# Substitutions in a nanobody against a bacterial methyltransferase domain protein

The target was a bacterial methyltransferase type 11 domain-containing protein.

Target sequence: MSSAAQHPNTEADTEAGQAVYSPWVLRVYDFWVLALSNRLAWRCSSPRILAHYDAHVGARHLDVGVGSGWFLDRARFPASPELWLLDLNANSLRFTAERVARYQPKSVRADVLAPVDLPAGHFESIALNYLMHCLPGGFESKGAAFAHLAPALAPAGVLFGSTILNVGVDHNLFGRKLVSVYNDKGIFGNASDGLEGLRAALERSFEIVDIEVVGTVALFSARQPKP

Starting nanobody, numbered sequentially along the chain: QVQLQESGGGLVQPGGSLRLSCAASGFTFSDYFMSWVRQAPGEGREWVSVIFPFVDAAYYVDSVKGRFTIARDNVKNTLYLLMDSLKSDDTAVYYCAKTTFSPYRDLYLYWGQGTQVTVSS

Folding the sequences together gives this model.
């Protein structure tokens, strides 16, 4: 019986509203994630992940698991986008929508591990950037996210993303510590995440799958959704 | 229950030094970002410094760089702020703060009661 899967000791927001969402605080968190963790722990730089995003993003775009919106805010859309945001966390949606308010995004509060109500064949691109490692379960179950999203992808569209692997990759000391702590606190769910599981999960829904592993990060893209 | 108890404040002359301490309990101290935040009279709260978990790294607001040092003792679950070359502009209530450990999602602070630092000639 797992008691730690979803609720790290991240105290309920008893002091909610005292938090200062200042540019300085955001820079500290962005530095931890983008400069320290990506470069030193996962060994896949933020510019590399952004380049992957820029190579695939289209003008009708859905971002799933929006986080702080850093990559989305810096993405080079091919035209003024129709942007949709999907996340289970209402605060993440609000925060990211404000960060990219210039695009007037549409927000969908949903769990991608359950069926989602999205317009069929609508999106030129769907991103799951730095998301799958945060979802519970192995790829045999959480790969359902790809199946739930595939119907919303246009026939010529691309589903793409990035995720931190744990199986079949070499974590350094820093990375091993972070993976251990994050899984213990329910922030990550990637204990069994490996390249072959990711490929199999994508191939259940897509005819064309490309995956490149940089450090411990898988950068993936998938095209031609299966009927 | 998360508890943060600041101490070590006081009255000091310009150029003087103080060491602030923050005793922490109710959470796994070593796993979290820990910060000092200050509030001068009539002003909003200002981030002073943050110390990272797991790595030997810290950030400082420009106005205190070279004068203040943040440190943590993960055995005693205690956060420190070593303040040297104090200026009148440093007069404020200083708060110890724990940040939520979800860097991709919510940014919430939980902080203590604060300790007064007054720099006056």
């Amino acid at each position: 019986m797992s008691s730690a899967a979803q609720h790290p000791n991240t105290e309920a927001d008893t002091e909610a509203g005292q938090a200062v969402y200042s540019p300085w605080v955001l820079r500290v968190y962005d530095f931890w994630v983008l400069a320290l963790s990506n470069r030193l722990a996962w060994r896949c730089s933020s510019p590399r992940i952004l380049a992957h995003y820029d190579a695939h993003v289209g003008a009708r775009h859905l971002d799933v698991g929006v986080g702080s919106g850093w990559f989305l805010d810096r993405a080079r859309f091919p035209a003024s986008p129709e942007l949709w945001l999907l996340d289970l966390n209402a605060n993440s949606l609000r925060f990211t929508a404000e960060r990219v308010a210039r695009y007037q995004p549409k927000s969908v509060r949903a769990d991608v591990l359950a069926p989602v109500d999205l317009p069929a064949g609508h999106f030129e691109s769907i991103a799951l950037n730095y998301l799958m490692h945060c979802l519970p379960g192995g790829f045999e179950s959480k790969g359902a996210a790809f199946a739930h999203l595939a119907p919303a992808l246009a026939p010529a569209g691309v589903l793409f993303g990035s995720t931190i692997l744990n199986v079949g990759v070499d974590h350094n000391l820093f990375g091993r510590k972070l993976v251990s702590v994050y899984n213990d606190k329910g922030i990550f769910g990637n204990a069994s995440d490996g390249l072959e599981g990711l490929r199999a999960a994508l191939e259940r829904s897509f005819e064309i799958v490309d995956i490149e592993v940089v450090g411990t990060v898988a950068l993936f893209s998938a095209r031609q959704p299966k009927p | 229950q998360v508890q943060l108890q600041e101490s070590g404040g006081g009255l000091v002359q310009p150029g003087g030094s103080l060491r602030l301490s923050c005793a922490a309990s109710g959470f796994t101290f070593s796993d979290y970002f820990m910060s000092w935040v200050r509030q001068a009279p009539g002003e909003g709260r200002e981030w002073v410094s943050v110390i990272f978990p797991f790595v030997d790294a810290a950030y400082y607001v420009d106005s205190v760089k070279g004068r203040f040092t943040i440190a943590r003792d993960n055995v005693k679950n205690t956060l420190y702020l070593l303040m040297d070359s104090l200026k009148s502009d440093d007069t404020a209530v200083y708060y110890c703060a724990k940040t939520t450990f979800s860097p991709y999602r919510d940014l919430y602070l939980y902080w203590g009661q604060g300790t007064q630092v007054t720099v006056s000639s």

All structures and effects described here came from computational prediction, and none was measured.

## Step 1: V50R

V50R, in the binder's CDR2, was disfavored by the calculation. It replaced a small hydrophobic side chain with a long, charged one. Neither version could be placed reliably on the target, so contacts could not explain the loss. The starting design remained the template, the best design so far.

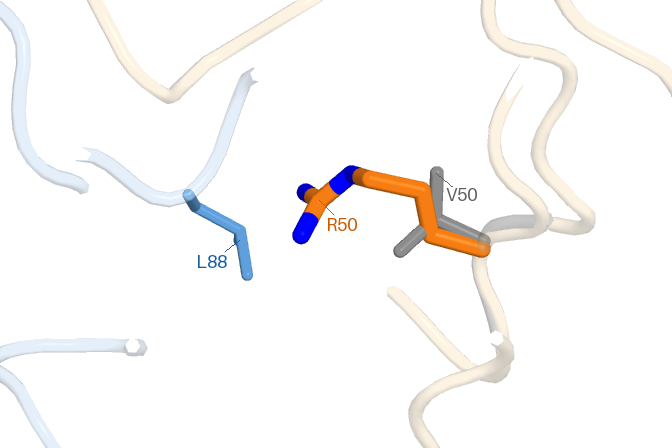
V50R, with the old binder overlaid on the new pose, the old side chain in gray, the new one in orange and target L88 in blue. Dashes in these pictures mark polar contacts in a single prediction; a bond that most other predictions lack is treated as absent in the text.

## Step 2: P53M/R105G/L109V

P53M/R105G/L109V gave a predicted gain and became the template. The nanobody now had a credible position on the target. In CDR2, M53 lay against target W32 and Y182, aromatic residues that suit a flexible, hydrophobic methionine. In CDR3, G105 only grazed target L26 and Y29, and V109 brushed target A16, G17 and Q18.

M53 made the closest contacts, but removing a proline and introducing a glycine can also change how loops fold, so the credit belonged to the set.

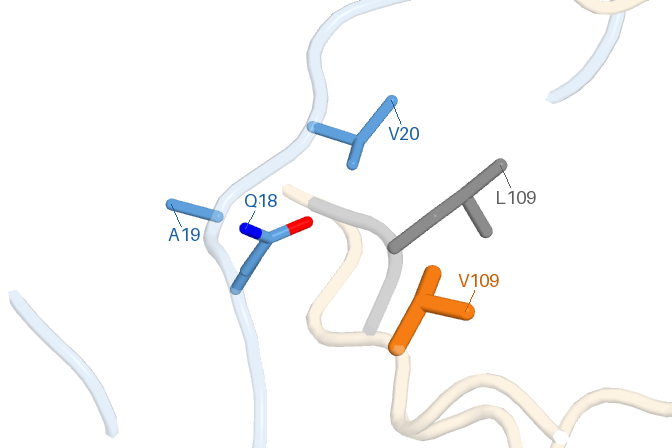
L109V beside target Q18, A19 and V20.

## Step 3: F101I

F101I, in CDR3, left the prediction about unchanged and was not kept. Phenylalanine had rested on target V25, V28 and Y29, along one helix, whereas isoleucine reached only Y29. Elsewhere, binder Y104 gained contact with target L88 and a backbone hydrogen bond to target N89, while binder P103 left target C134. These changes may have offset one another.

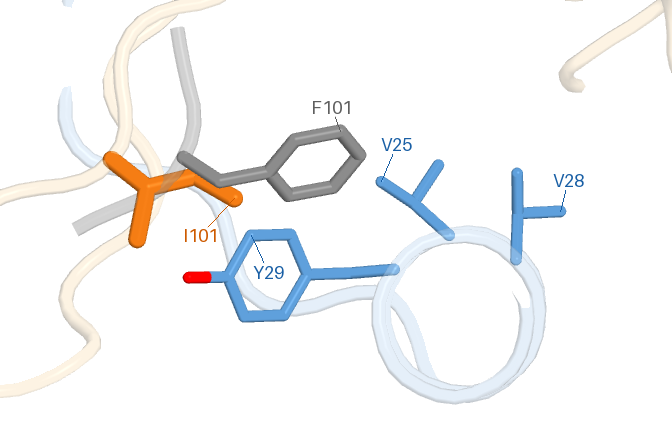
F101I with target V25, V28 and Y29.

## Step 4: D106L

The calculation was indifferent to D106L, also in CDR3, and the template kept its aspartate. D106 had formed a hydrogen bond to target N89. Leucine, whose side chain cannot do this, made only glancing contact with target V20, N89, N91 and S92. The bond therefore seemed dispensable in this template.

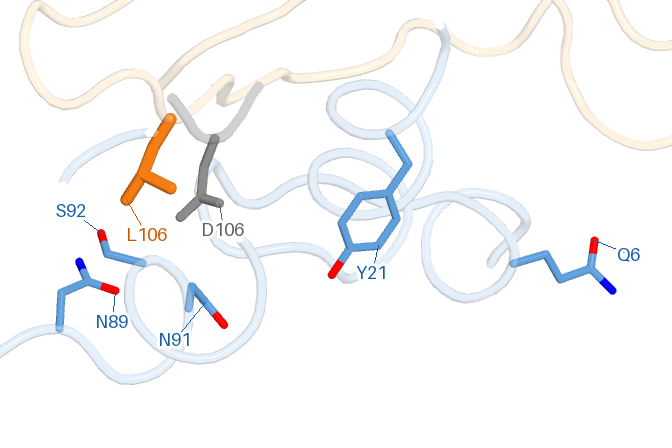
D106L near target N89, N91 and S92.

## Step 5: P103R/L107I

The CDR3 pair P103R/L107I was favored and carried forward. P103 had contacted target C134 and I187, with a backbone hydrogen bond to target Y29, and R103 kept only the I187 contact. Position 107 went the other way: leucine had rested on target V25 alone, but isoleucine met V20, S22, V25 and L26, and its backbone formed a hydrogen bond with that of V20.

The binder also shifted, and its Y104 settled against target L88. Isoleucine's preference for an extended backbone may have encouraged the pairing with V20, although neither substitution was tested alone.

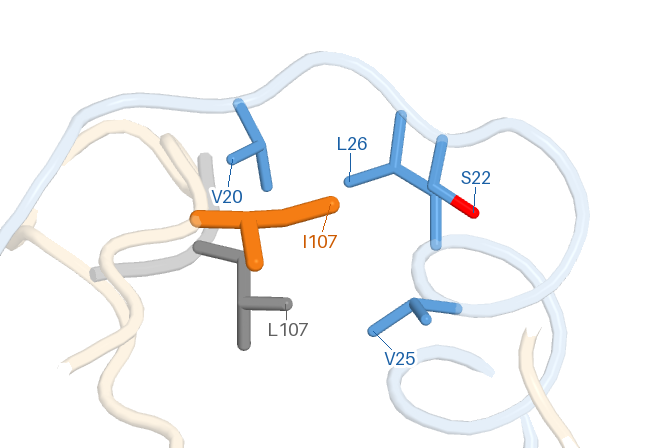
L107I among target V20, S22, V25 and L26.

## Step 6: Y108K

Y108K was expected to hurt and was discarded. This CDR3 tyrosine had covered target A16 and A19, while lysine found no lasting partner. Binder V55 also lost contact with target W32. A broad ring probably suited the small, nonpolar alanines better than a mobile, charged chain did.

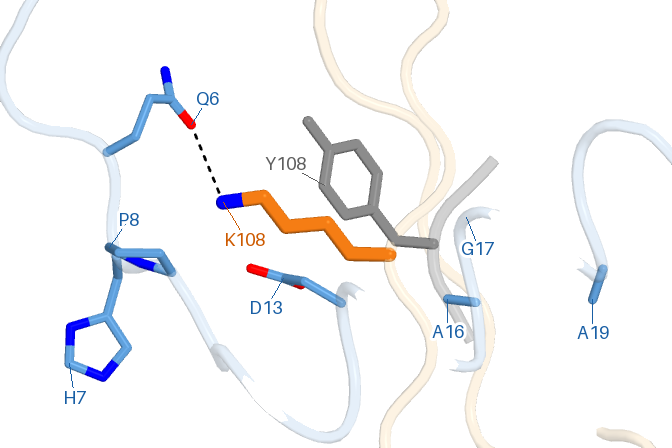
Y108K with nearby target residues, including A16, G17 and A19.

## Step 7: D106Q

D106Q brought a predicted loss, so the template stood. Glutamine preserved the hydrogen bond to target N89 and pressed against N89 and N91, while the binder moved and its Y110 reached target A16. These added contacts did not explain the loss. Together with the neutral D106L, the result suggested that bonding to N89 was a poor guide to the outcome at this position.

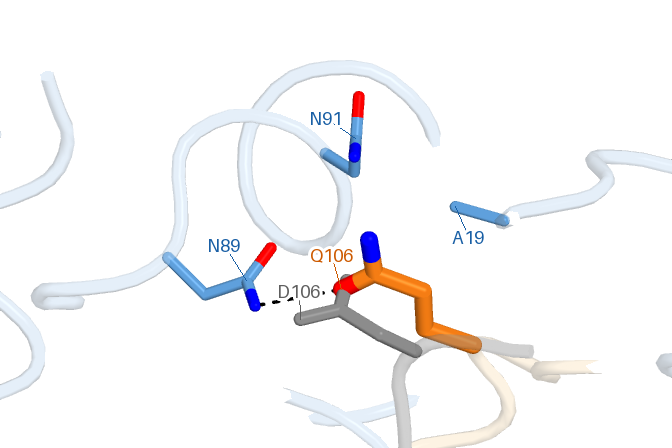
D106Q beside target A19, N89 and N91.

## Step 8: D31E/T99L

The calculation favored D31E/T99L, and both substitutions entered the template. In CDR1, E31 kept the aspartate's contact with target V181 and its backbone hydrogen bond to target K185, but gave up a salt bridge to target K177. In CDR3, L99 lightly touched target V25, where threonine had made no stable contact. Trading a salt bridge for so faint a contact offered no clear reason for the gain.

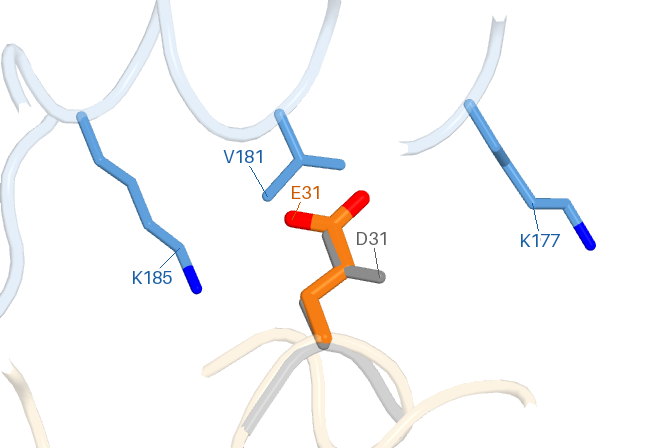
D31E with target K177, V181 and K185.

## Step 9: F33Y/M53V/Y59F

F33Y/M53V/Y59F produced a large predicted loss and was dropped. In CDR1, F33 had lain against target W32, whereas Y33 formed a hydrogen bond to target S37. The shorter V53 lost methionine's contacts with target W32 and Y182 and only skimmed F174 and L178. In CDR2, position 59 exchanged target W24, V28 and F31 for L36.

The binder shifted, rearranging contacts at its E31, Y32 and framework W47. A poorer fit to the target's aromatic surface was a plausible cause, but no single substitution could be blamed.

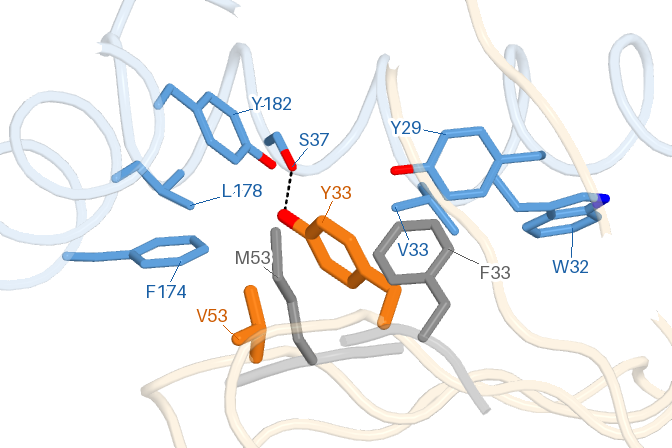
F33Y and M53V amid target residues including W32, S37, F174, L178 and Y182.

## Step 10: T100Y

T100Y made no appreciable difference to the prediction and was not adopted. The CDR3 threonine had scarcely reached target A16. Tyrosine extended to target K185 and I187 and formed a hydrogen bond to the K185 backbone, while binder Y104 traded packing against target N89 for a backbone hydrogen bond. There was apparently room for a large ring, but little to gain from it.

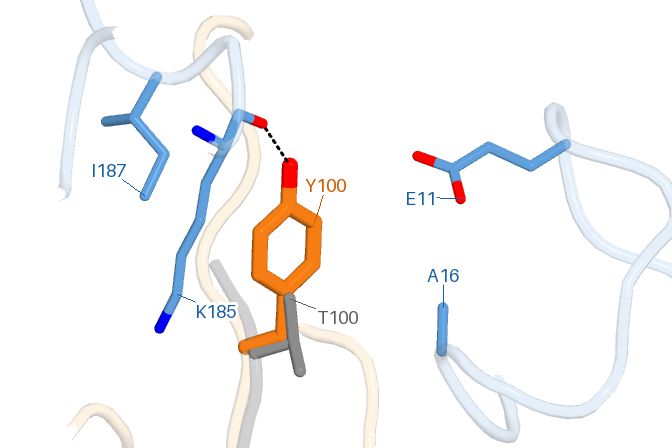
T100Y with target E11, A16, K185 and I187.

## Step 11: F52H/Y108R

F52H/Y108R was strongly disfavored, leaving the template unchanged. In CDR2, F52 had spanned target V28, F31, W32 and L36. The smaller, more polar histidine met W32 and F174 instead. R108 kept target A19 and formed a hydrogen bond to the G17 backbone, but lost A16.

As the binder shifted, its V50 and A57 gained contact with target W32, while its W47, M53 and F54 each lost a partner. Both substitutions put more polar groups at nonpolar sites, a likely cost that could not be divided between them.

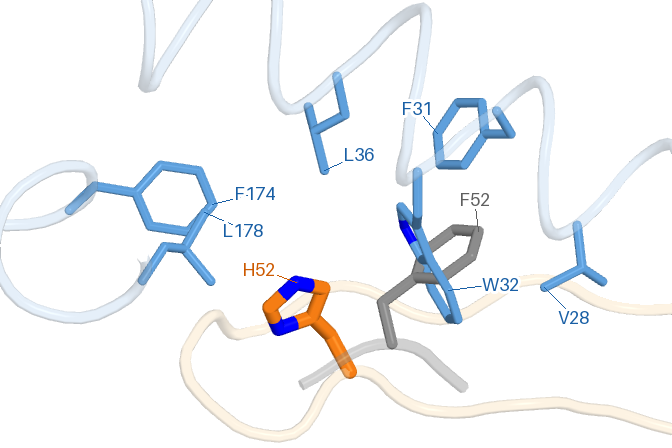
F52H with target V28, F31, W32, L36, F174 and L178.

## Step 12: L99P/T100S

L99P/T100S was expected to hurt badly and was rejected. The light contacts with target V25 and A16 vanished, and the binder moved, its W47 leaving target S22 and meeting V28. New interactions of binder E31 and Y32 with target K185 did not compensate. Since the replaced residues had made so little contact, proline may have distorted the base of CDR3, though serine's role was not isolated.

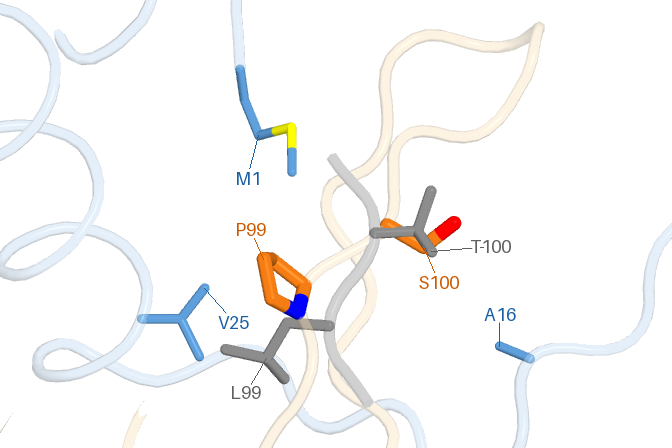
L99P and T100S with target M1, A16 and V25.

## Step 13: F101Q

A predicted gain followed F101Q, which joined the template. Glutamine kept contact with target Y29 and let go of V25. Binder Y104 gained a backbone hydrogen bond to target N89, binder I107 traded packing against target V20 for Y29, and binder W47 stopped packing against target S22.

As with F101I, the ring appeared unnecessary. Glutamine may have let the surrounding loop settle better, but the contacts did not establish why it helped.

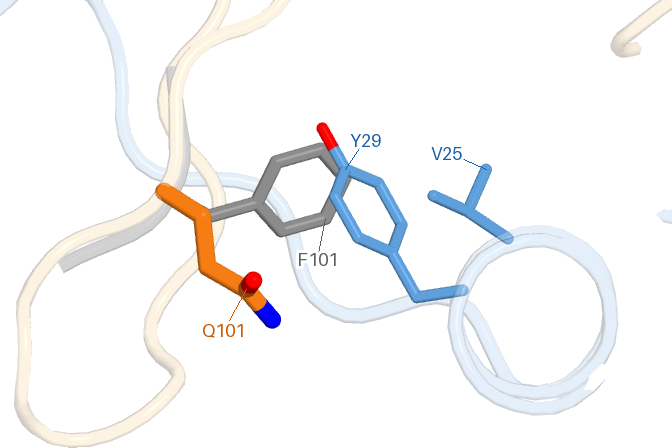
F101Q beside target V25 and Y29.

## Step 14: E31I/Y59W/T100R

The calculation disfavored E31I/Y59W/T100R, and the set was not kept. I31 preserved glutamate's contacts and added packing against target K185. W59 met the same target W24, V28 and F31 as tyrosine had. R100 formed a salt bridge with target D13 and a hydrogen bond to the E15 backbone, where threonine had only brushed A16 and Y29. Binder K98 and Y110 also gained polar interactions nearby.

The contacts did not account for the loss. Charged groups pay a price for leaving water, so new salt bridges need not be a net benefit.

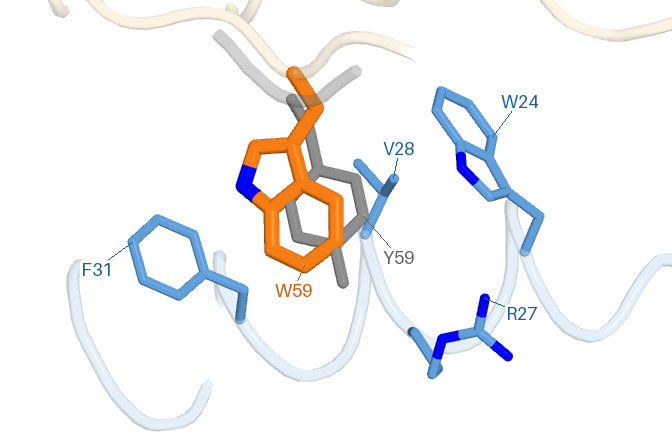
Y59W with target W24, R27, V28 and F31.

## The design with D31E/P53M/T99L/F101Q/P103R/R105G/L107I/L109V

The template from step 13 was the best overall, with a large predicted gain over the start and a confidently modelled interface.

Final sequence: QVQLQESGGGLVQPGGSLRLSCAASGFTFSEYFMSWVRQAPGEGREWVSVIFMFVDAAYYVDSVKGRFTIARDNVKNTLYLLMDSLKSDDTAVYYCAKLTQSRYGDIYVYWGQGTQVTVSS

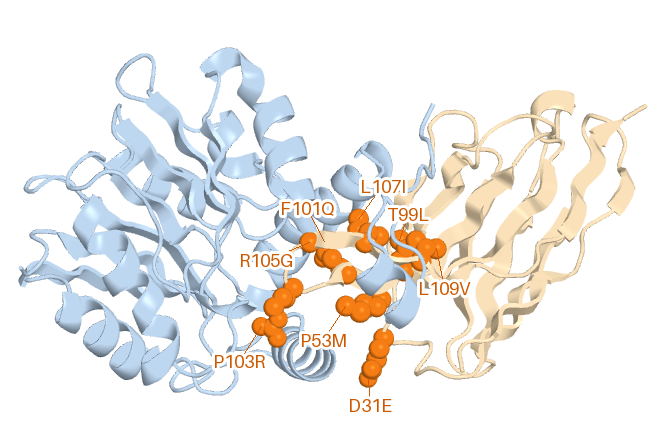
The final complex, with the target in pale blue, the binder in pale orange and side chains that differ from the start as orange spheres.

## What the predictions favored against this target

The predictions favored aromatic and hydrophobic side chains over the target's helical surface from W24 to L36, supplied by binder F33, W47, V50, F52, M53 and Y59. Binder F54 extended this cover to target F174, L178 and V181, while binder E31 and Y32 met target K185.

In CDR3, the favored design combined packing with hydrogen bonds. I107 and V109 paired their backbones with target V20 and Q18, and the Y108 ring covered target A16 and A19. Glutamine was preferred at 101, beside target Y29. R103 bonded to the backbones of target C134 and G186, and Y104 and D106 engaged the region around target N89.

The calculation argued against V50R, D106Q and Y108K individually. Its largest losses came from combinations that altered the hydrophobic group at binder positions 33, 52, 53 and 59, or included proline at 99. Extra hydrogen bonds and salt bridges were not, by themselves, a reliable sign of better predicted binding.